User: A tryptophan sits among the charged strand residues of my target, an OB domain-containing protein from Candidatus Thermoplasmatota. How does my nanobody meet it?

Target: MTPLDEARGEPLTVGGEVVEVWEKGERLFARLRDDSGEGILVLEGSDRLAAQISGLRPGRRVLLIGVSVSESRGTRWIRLGKWGMIRFTD

Starting nanobody: QVQLVESGGGLVQAGGSLRLSCAASGIIFSNASMAWYRQDPGKQRALVARITTYGNTNYDDSVKGRFTISRDNAKNTVHLQMNSLKPEDTAVYYCNAFDLVDLESYWGQGTQVTVSS

Computed backbone of the complex, before any changes:
């Protein structure tokens, strides 16, 4: 598992606590925190719906498998890859 | 035009307290997730505390129980009450706003905190 402050590229596994969840347009966003830093998970389409059905909300702990991570203007963005998945670990 | 203006930094003895303040303008403050970061020389900025749009707080483990983040949406301000200060708390502290609507991060200019032993 890659610490969020070291996370860049693909494929990665990252994990942490969900601290903030919000929607804009057709996308769902979740801010994740681990001991090293933060990142924002971006979900759309069936991944968004699956996450909502599974109860993605602040306070949950997750493991994100098969993600890509990029950084733009100080924000770390996390996206599920083709075979990426969210596992709740709480 | 977004502006974040920090105040309240300075020199303090170990065991003392400081209250950092950040005044925000040019954003809809209730849409912003607010945070305090610190920067040590040669390092990336590190999260110290966050307060979300709904008021939930998160802290770096090194400051839990000593620092308190709070926000006043009526005054468009965020504060960091820093108690029981230690020399290792010495850093430049930055106010950060992440606007959940425009998906952009905004930064203040930073305020120096120096804790003498």
């Amino acid at each position: 598992m890659t610490p969020l402050d070291e996370a860049r590229g693909e494929p990665l596994t990252v994990g942490g606590e969900v601290v903030e969840v919000w929607e804009k347009g057709e996308r769902l966003f979740a801010r994740l925190r681990d001991d090293s830093g933060e990142g924002i998970l971006v979900l759309e389409g069936s991944d968004r719906l699956a996450a909502q059905i599974s109860g993605l909300r602040p306070g949950r702990r997750v493991l994100l498998i098969g993600v890509s991570v990029s950084e733009s203007r100080g924000t770390r963005w996390i996206r599920l890859g083709k075979w990426g998945m969210i596992r709740f670990t709480d | 035009q977004v502006q974040l203006v920090e105040s309240g930094g300075g020199l303090v003895q170990a065991g003392g307290s400081l209250r950092l303040s950040c005044a925000a303008s040019g954003i809809i403050f209730s849409n912003a997730s607010m945070a305090w970061y610190r920067q040590d020389p040669g390092k990336q900025r590190a999260l110290v505390a966050r307060i979300t749009t709904y008021g939930n707080t998160n802290y770096d483990d090194s400051v839990k129980g000593r620092f308190t983040i709070s926000r006043d949406n009526a005054k468009n301000t965020v504060h960091l009450q820093m108690n029981s200060l230690k020399p290792e708390d010495t850093a430049v502290y930055y106010c950060n706003a992440f606007d959940l609507v425009d998906l952009e991060s905004y930064w203040g200019q930073g305020t120096q905190v120096t804790v003498s032993s």

Model: The binder's CDR3 covers that residue, target Trp22, while CDR2 lies against target Val19, Glu20, Arg31 and Arg33. All structures and binding outcomes here are computed predictions, not measurements. Each step is compared with the baseline, the best design so far.

User: Binder Leu100 rests against target Glu20 and Trp22, and Val101 has a backbone hydrogen bond to target Lys24. Does p.Leu100Lys + p.Val101Thr weaken or strengthen association?

Model: It is predicted to strengthen it, and becomes the baseline. Lys100 still touches Trp22, losing a backbone bond there but adding a salt bridge to Glu20; Thr101 keeps the Lys24 bond. The charge pairing probably helps, though this step doesn't separate the substitutions.

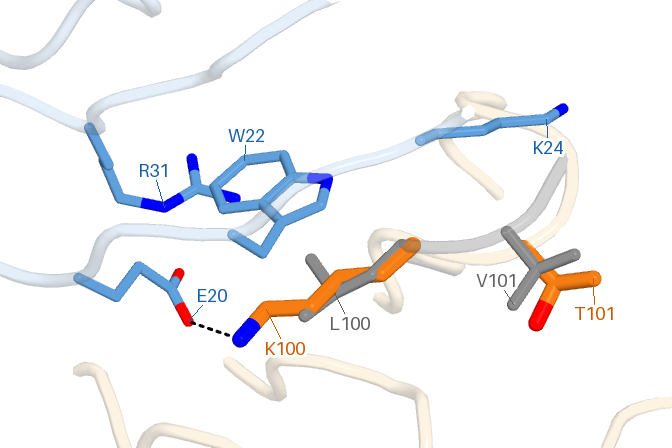
Close-up of p.Leu100Lys + p.Val101Thr, with old side chains gray, new ones orange, and target residues, including Glu20, Trp22 and Lys24, blue. Each close-up shows one of several predicted models, with close polar atoms joined by dashes; the description keeps to bonds found in a majority of the models.

User: Binder Asp102 grazes target Lys24, while Leu103 contacts target Lys24 and Phe29. Is p.Asp102Glu + p.Leu103Glu predicted to bind better?

Model: No, predicted worse, so the baseline stays. Glu102 has no lasting contact. Glu103 keeps both neighbours and forms salt bridges with target Lys24 and Arg27, which may not repay the cost of burying charge beside an aromatic ring.

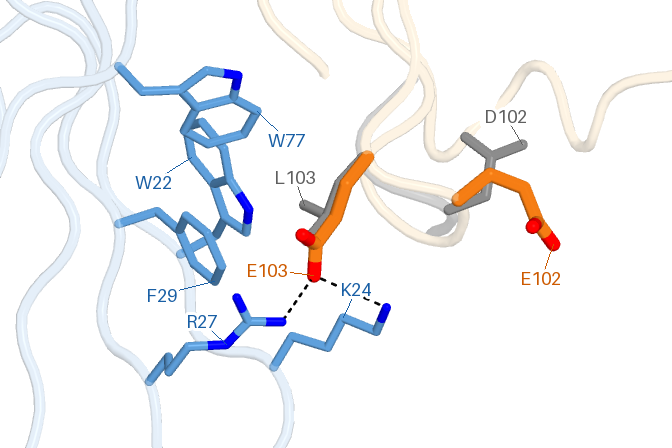
The p.Asp102Glu + p.Leu103Glu substitutions near target Lys24, Arg27 and Phe29.

User: Binder Ser33 hydrogen-bonds to target Glu20, and Tyr59 has a backbone bond to target Arg33. Does p.Ser33Leu + p.Tyr59Phe enhance binding?

Model: No, it greatly reduces predicted binding. No reliable complex emerges. Leucine cannot replace serine's hydroxyl bond and may crowd Glu20, but either substitution could be responsible.

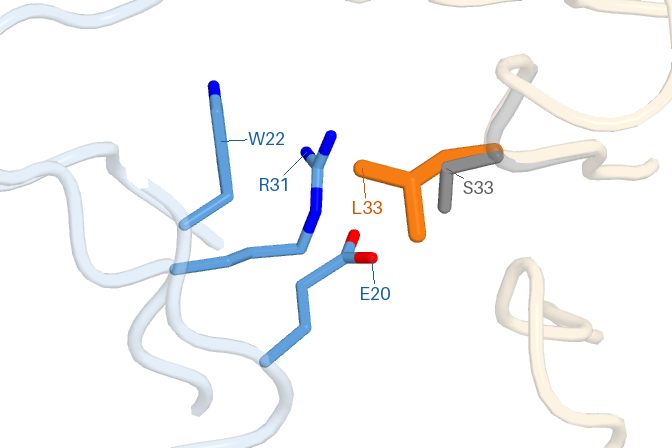
The p.Ser33Leu substitution overlaid on the earlier pose, near target Glu20, Trp22 and Arg31.

User: I'm considering ordering p.Tyr59Phe + p.Lys100Arg, at the positions bonding to target Arg33 and Glu20. Does it bind better or worse than the baseline?

Model: Much worse; predicted binding drops. The binder cannot be placed with confidence. Arginine keeps the charge, but its broader tip may fit poorly; alternatively, the shared loss of Tyr59's hydroxyl could explain this step and the previous one.

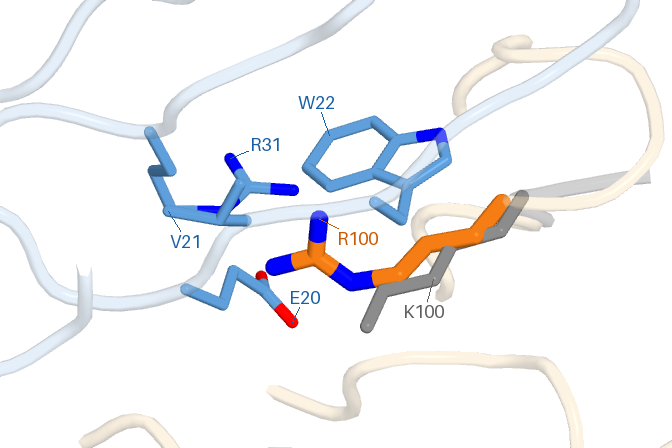
The p.Lys100Arg substitution overlaid on the earlier pose, beside target Glu20 and Trp22.

User: Binder Tyr54 has no persistent target contact. What happens to binding with p.Tyr54Ala?

Model: Predicted binding improves, and Ala54 joins the baseline. It has no persistent contact either, so the contacts don't explain the gain.

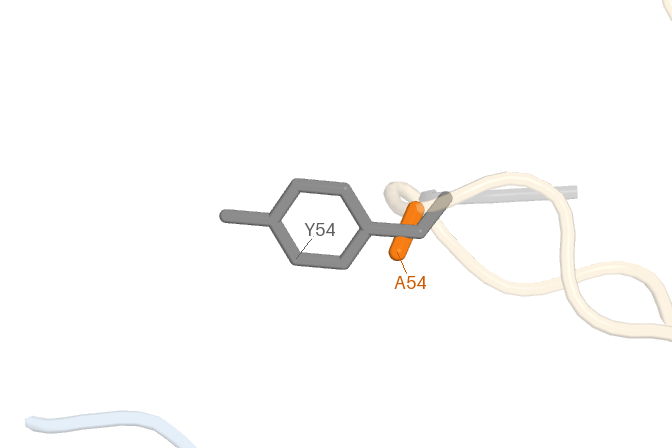
The p.Tyr54Ala substitution, with no target residue close enough to draw.

User: Binder Phe98 nestles against target Trp22, Ile40 and Trp77. What is the expected affinity change for p.Phe98Leu?

Model: A large predicted decrease. No dependable binding mode remains. Leucine is hydrophobic too, so this patch probably needs the phenyl ring's broad, flat shape.

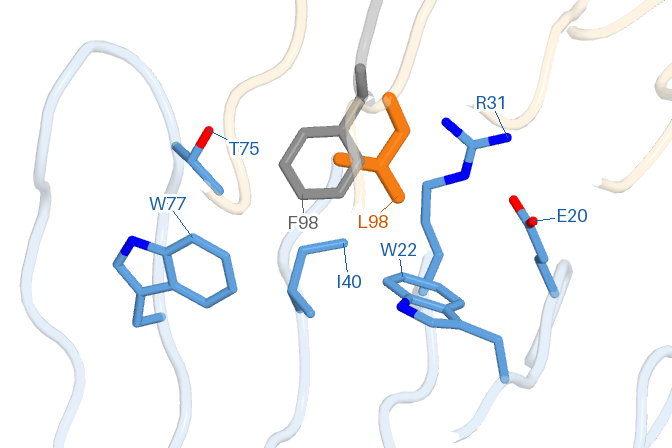
The p.Phe98Leu substitution among target Trp22, Ile40 and Trp77.

User: Binder Asn58 contacts target Val19 and Arg33, while Ser105 brushes target Arg73 and Thr75. Does p.Asn58Tyr + p.Ser105Ala weaken or strengthen association?

Model: It strengthens the modelled association, and both substitutions carry forward. Tyr58 keeps its neighbours, reaches target Glu17 and hydrogen-bonds to Val19's backbone. Ala105 remains peripheral, and binder Leu103 gains contact with target Trp22. Tyrosine's reach and hydroxyl plausibly help, although its effect isn't isolated.

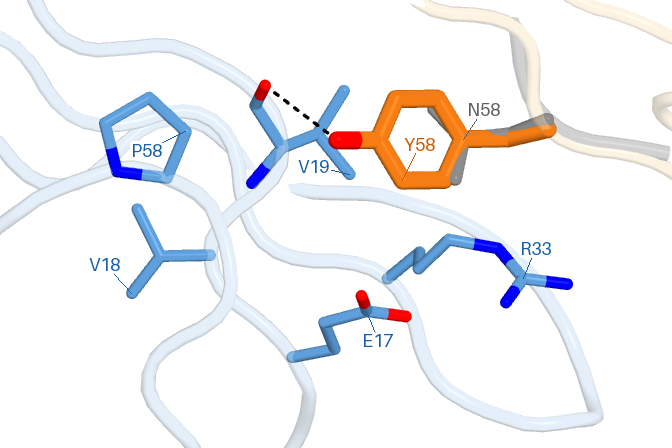
The p.Asn58Tyr substitution beside target Glu17, Val19 and Arg33.

User: Binder Phe98 and Lys100 both touch target Trp22, with the lysine also pairing with Glu20. Is p.Phe98Ile + p.Lys100Leu predicted to bind better?

Model: No, predicted far worse. There is no trustworthy pose. Both the aromatic ring and the positive charge disappear, and either loss might suffice.

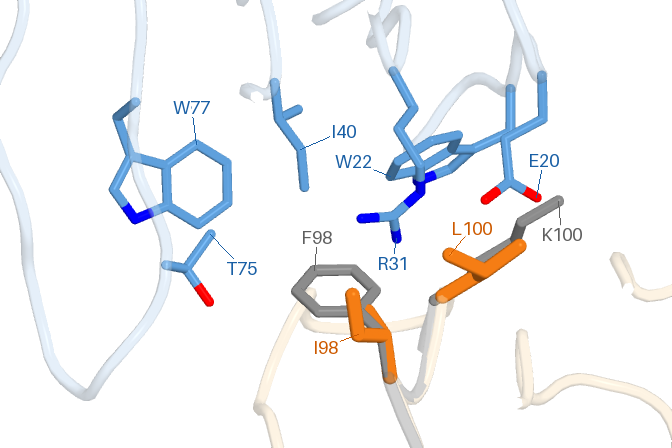
The p.Phe98Ile + p.Lys100Leu substitutions overlaid on the earlier pose, near target Glu20, Trp22 and Ile40.

User: Binder Thr101 has a backbone bond to target Lys24, and Leu103 leans on target Trp22, Lys24 and Phe29. Does p.Thr101Val + p.Leu103Ala enhance binding?

Model: No, predicted binding is essentially unaltered, and the baseline stands. Val101 only grazes Lys24, Ala103 retains just Phe29, and binder Tyr58 loses its hydrogen bond. New backbone bonds may compensate, linking binder Lys100 to target Trp22 and binder Trp107 to target Arg73.

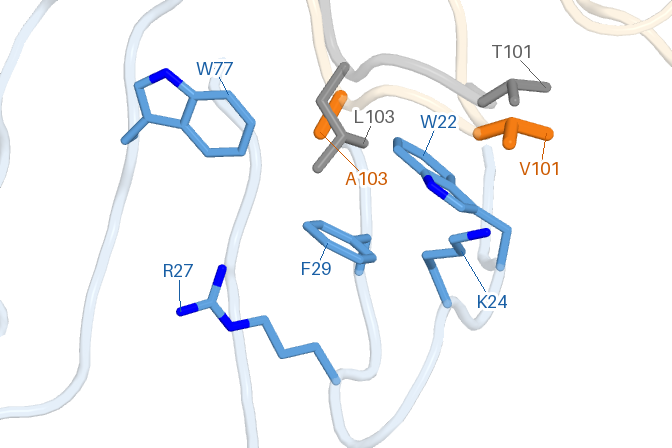
The p.Thr101Val + p.Leu103Ala substitutions near target Trp22, Lys24 and Phe29.

User: Binder Tyr58 spans target Glu17, Val19 and Arg33, and Phe98 meets the tryptophan patch. If I order p.Tyr58Arg + p.Phe98Leu, should I expect better or worse binding?

Model: Far worse; computed binding drops. The binder finds no convincing placement. Since p.Phe98Leu does this alone, little can be inferred about Arg58.

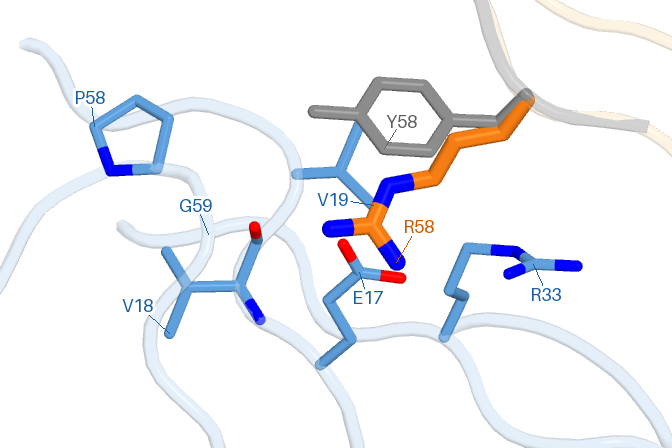
The p.Tyr58Arg substitution overlaid on the earlier pose, beside target Glu17, Val19 and Arg33.

User: Binder Thr52 touches target Glu20, Lys100's salt-bridge partner. What happens with p.Thr52Ile + p.Lys100Glu?

Model: Binding is expected to deteriorate sharply. No clear arrangement emerges. Glu100 would probably repel Glu20, and Ile52 removes a nearby hydroxyl, but their shares are unknown.

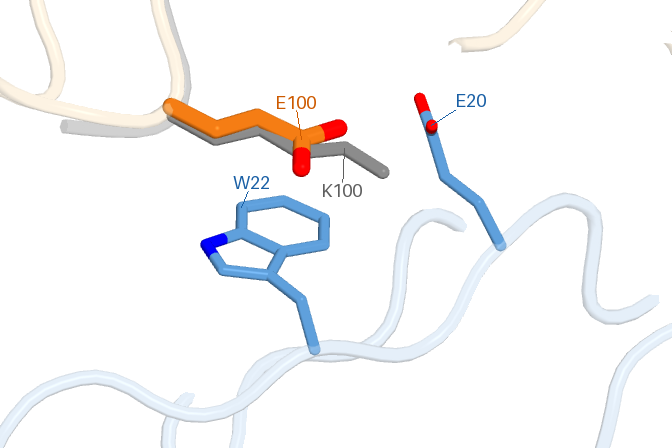
The p.Lys100Glu substitution overlaid on the earlier pose, beside target Glu20 and Trp22.

User: Binder Ser33 and Thr52 both meet target Glu20. What is the expected affinity change for p.Ser33Glu + p.Thr52Tyr?

Model: A large computed decrease. Glu33 forms a salt bridge with target Arg31 but sits near the like-charged Glu20. Tyr52 hydrogen-bonds to target Glu38, and binder Thr53 to Glu20. However, binder Leu47 and Arg50 lose packing, and Tyr58 loses its hydrogen bond. Repulsion and added bulk may outweigh the new contacts.

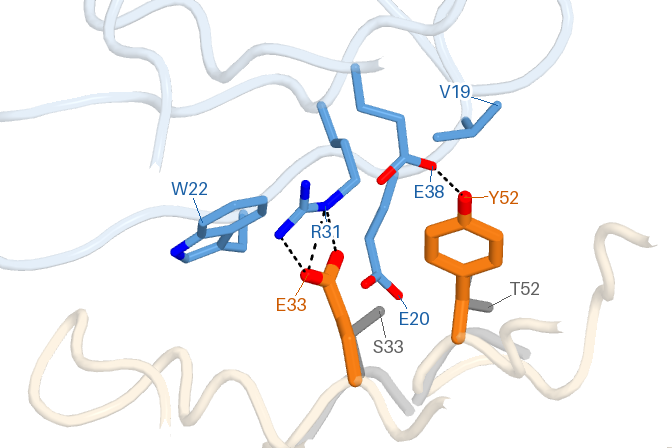
The p.Ser33Glu + p.Thr52Tyr substitutions near target Glu20, Arg31 and Glu38.

User: Binder Asn56 makes no stable target contact. Does p.Asn56Leu weaken or strengthen association?

Model: It is predicted to do neither, so Asn56 stays. Leu56 reaches target Pro58, but this loop contact seems too peripheral to matter.

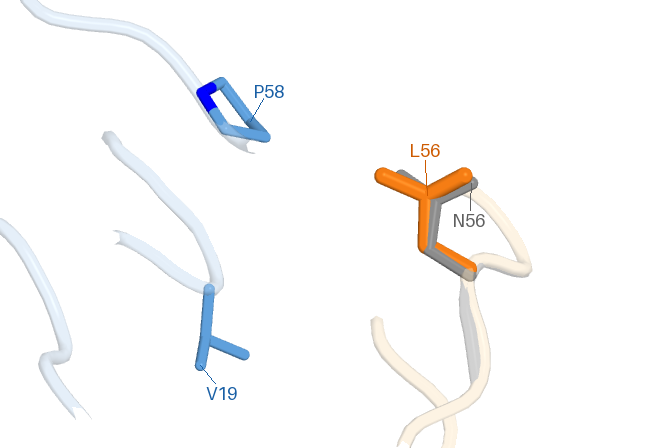
The p.Asn56Leu substitution near target Val19 and Pro58.

User: Binder Phe98 contacts target Trp22, Ile40 and Trp77, and Thr101 bonds to target Lys24. Is p.Phe98Tyr + p.Thr101Glu predicted to bind better?

Model: No, predicted far worse. Glu101 keeps the backbone bond, while Tyr98 trades Trp77 for target Arg31, and binder Tyr37 gains a bond to target Glu38. The hydrophobic patch may accommodate a hydroxyl poorly, though Glu101's charge could also contribute.

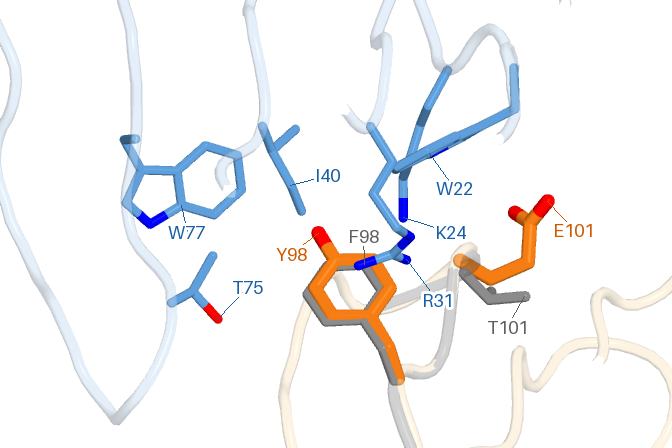
The p.Phe98Tyr + p.Thr101Glu substitutions near target Trp22, Lys24, Arg31 and Trp77.

User: Binder Ser33 bonds to target Glu20, and Phe98 sits against the tryptophans. Does p.Ser33Gly + p.Phe98Ile enhance binding?

Model: No, it severely reduces modelled binding. The binder's position becomes uncertain. Losing the ring is a likely cause, as with Leu98, but glycine also removes a hydrogen-bonding side chain.

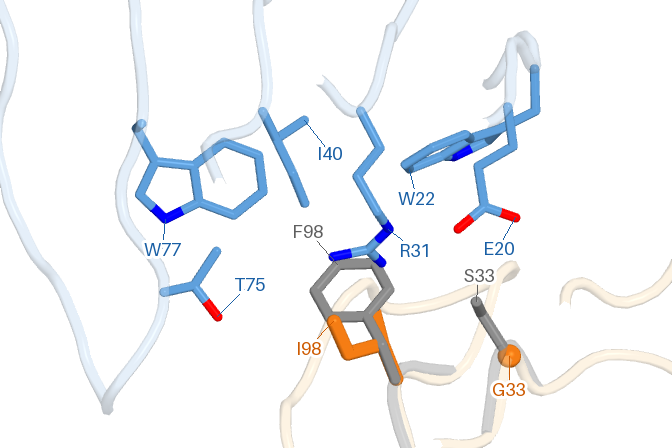
The p.Ser33Gly + p.Phe98Ile substitutions overlaid on the earlier pose, near target Glu20, Trp22 and Ile40.

User: Binder Lys100 lies along target Trp22 and pairs with Glu20. Before I order p.Lys100Leu, does it bind better or worse than the baseline?

Model: Far worse; predicted binding drops. No credible complex forms, which suggests that the salt bridge matters. Yet the starting design docks with Leu100, so the severity may depend on the surrounding sequence.

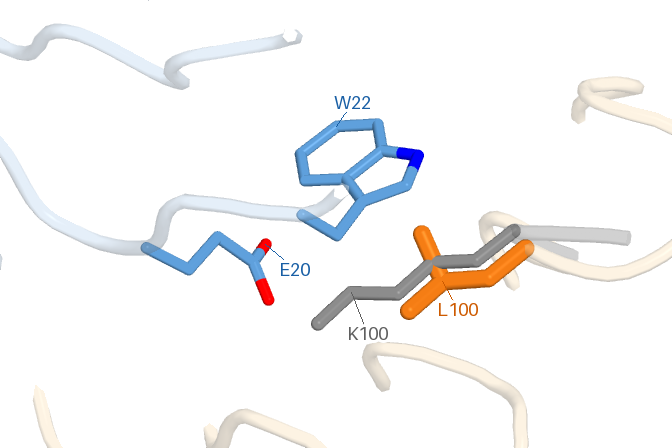
The p.Lys100Leu substitution overlaid on the earlier pose, beside target Glu20 and Trp22.

User: Which design comes out best, and what does this target want?

Model: The best carries p.Tyr54Ala + p.Asn58Tyr + p.Leu100Lys + p.Val101Thr + p.Ser105Ala. It is predicted to bind far better than the start, with a confidently modelled interface.

Final nanobody: QVQLVESGGGLVQAGGSLRLSCAASGIIFSNASMAWYRQDPGKQRALVARITTAGNTYYDDSVKGRFTISRDNAKNTVHLQMNSLKPEDTAVYYCNAFDKTDLEAYWGQGTQVTVSS

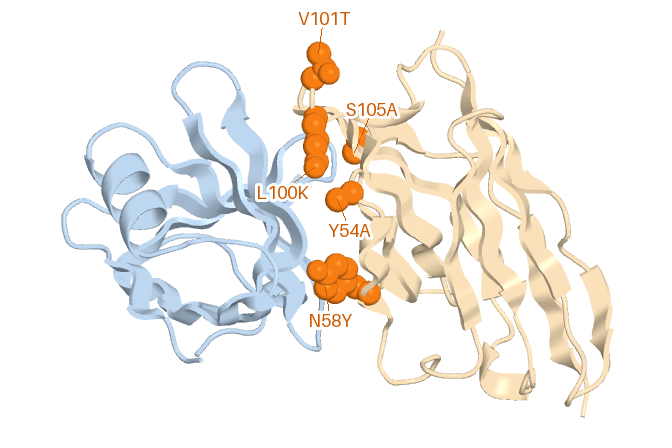
The final complex, with the target pale blue, the binder pale orange and side chains differing from the start as orange spheres.

The predictions favor two binder anchors, each supported by a single substitution: a phenyl ring at 98 against target Trp22, Ile40 and Trp77, and lysine at 100, lying on Trp22 and pairing with target Glu20. More tentatively, they favor small polar residues at binder positions 33 and 52, tyrosine at 58 reaching target Val19's backbone, and keeping Tyr59.

Elsewhere on the binder, alanine beats tyrosine at 54 for unclear reasons, while 56, 101 and 103 tolerate the uncharged replacements tried. The predictions argue against replacing Phe98, putting acidic or bulky groups around target Glu20, or placing glutamate against target Phe29. Extra contacts, even salt bridges, do not guarantee better predicted binding.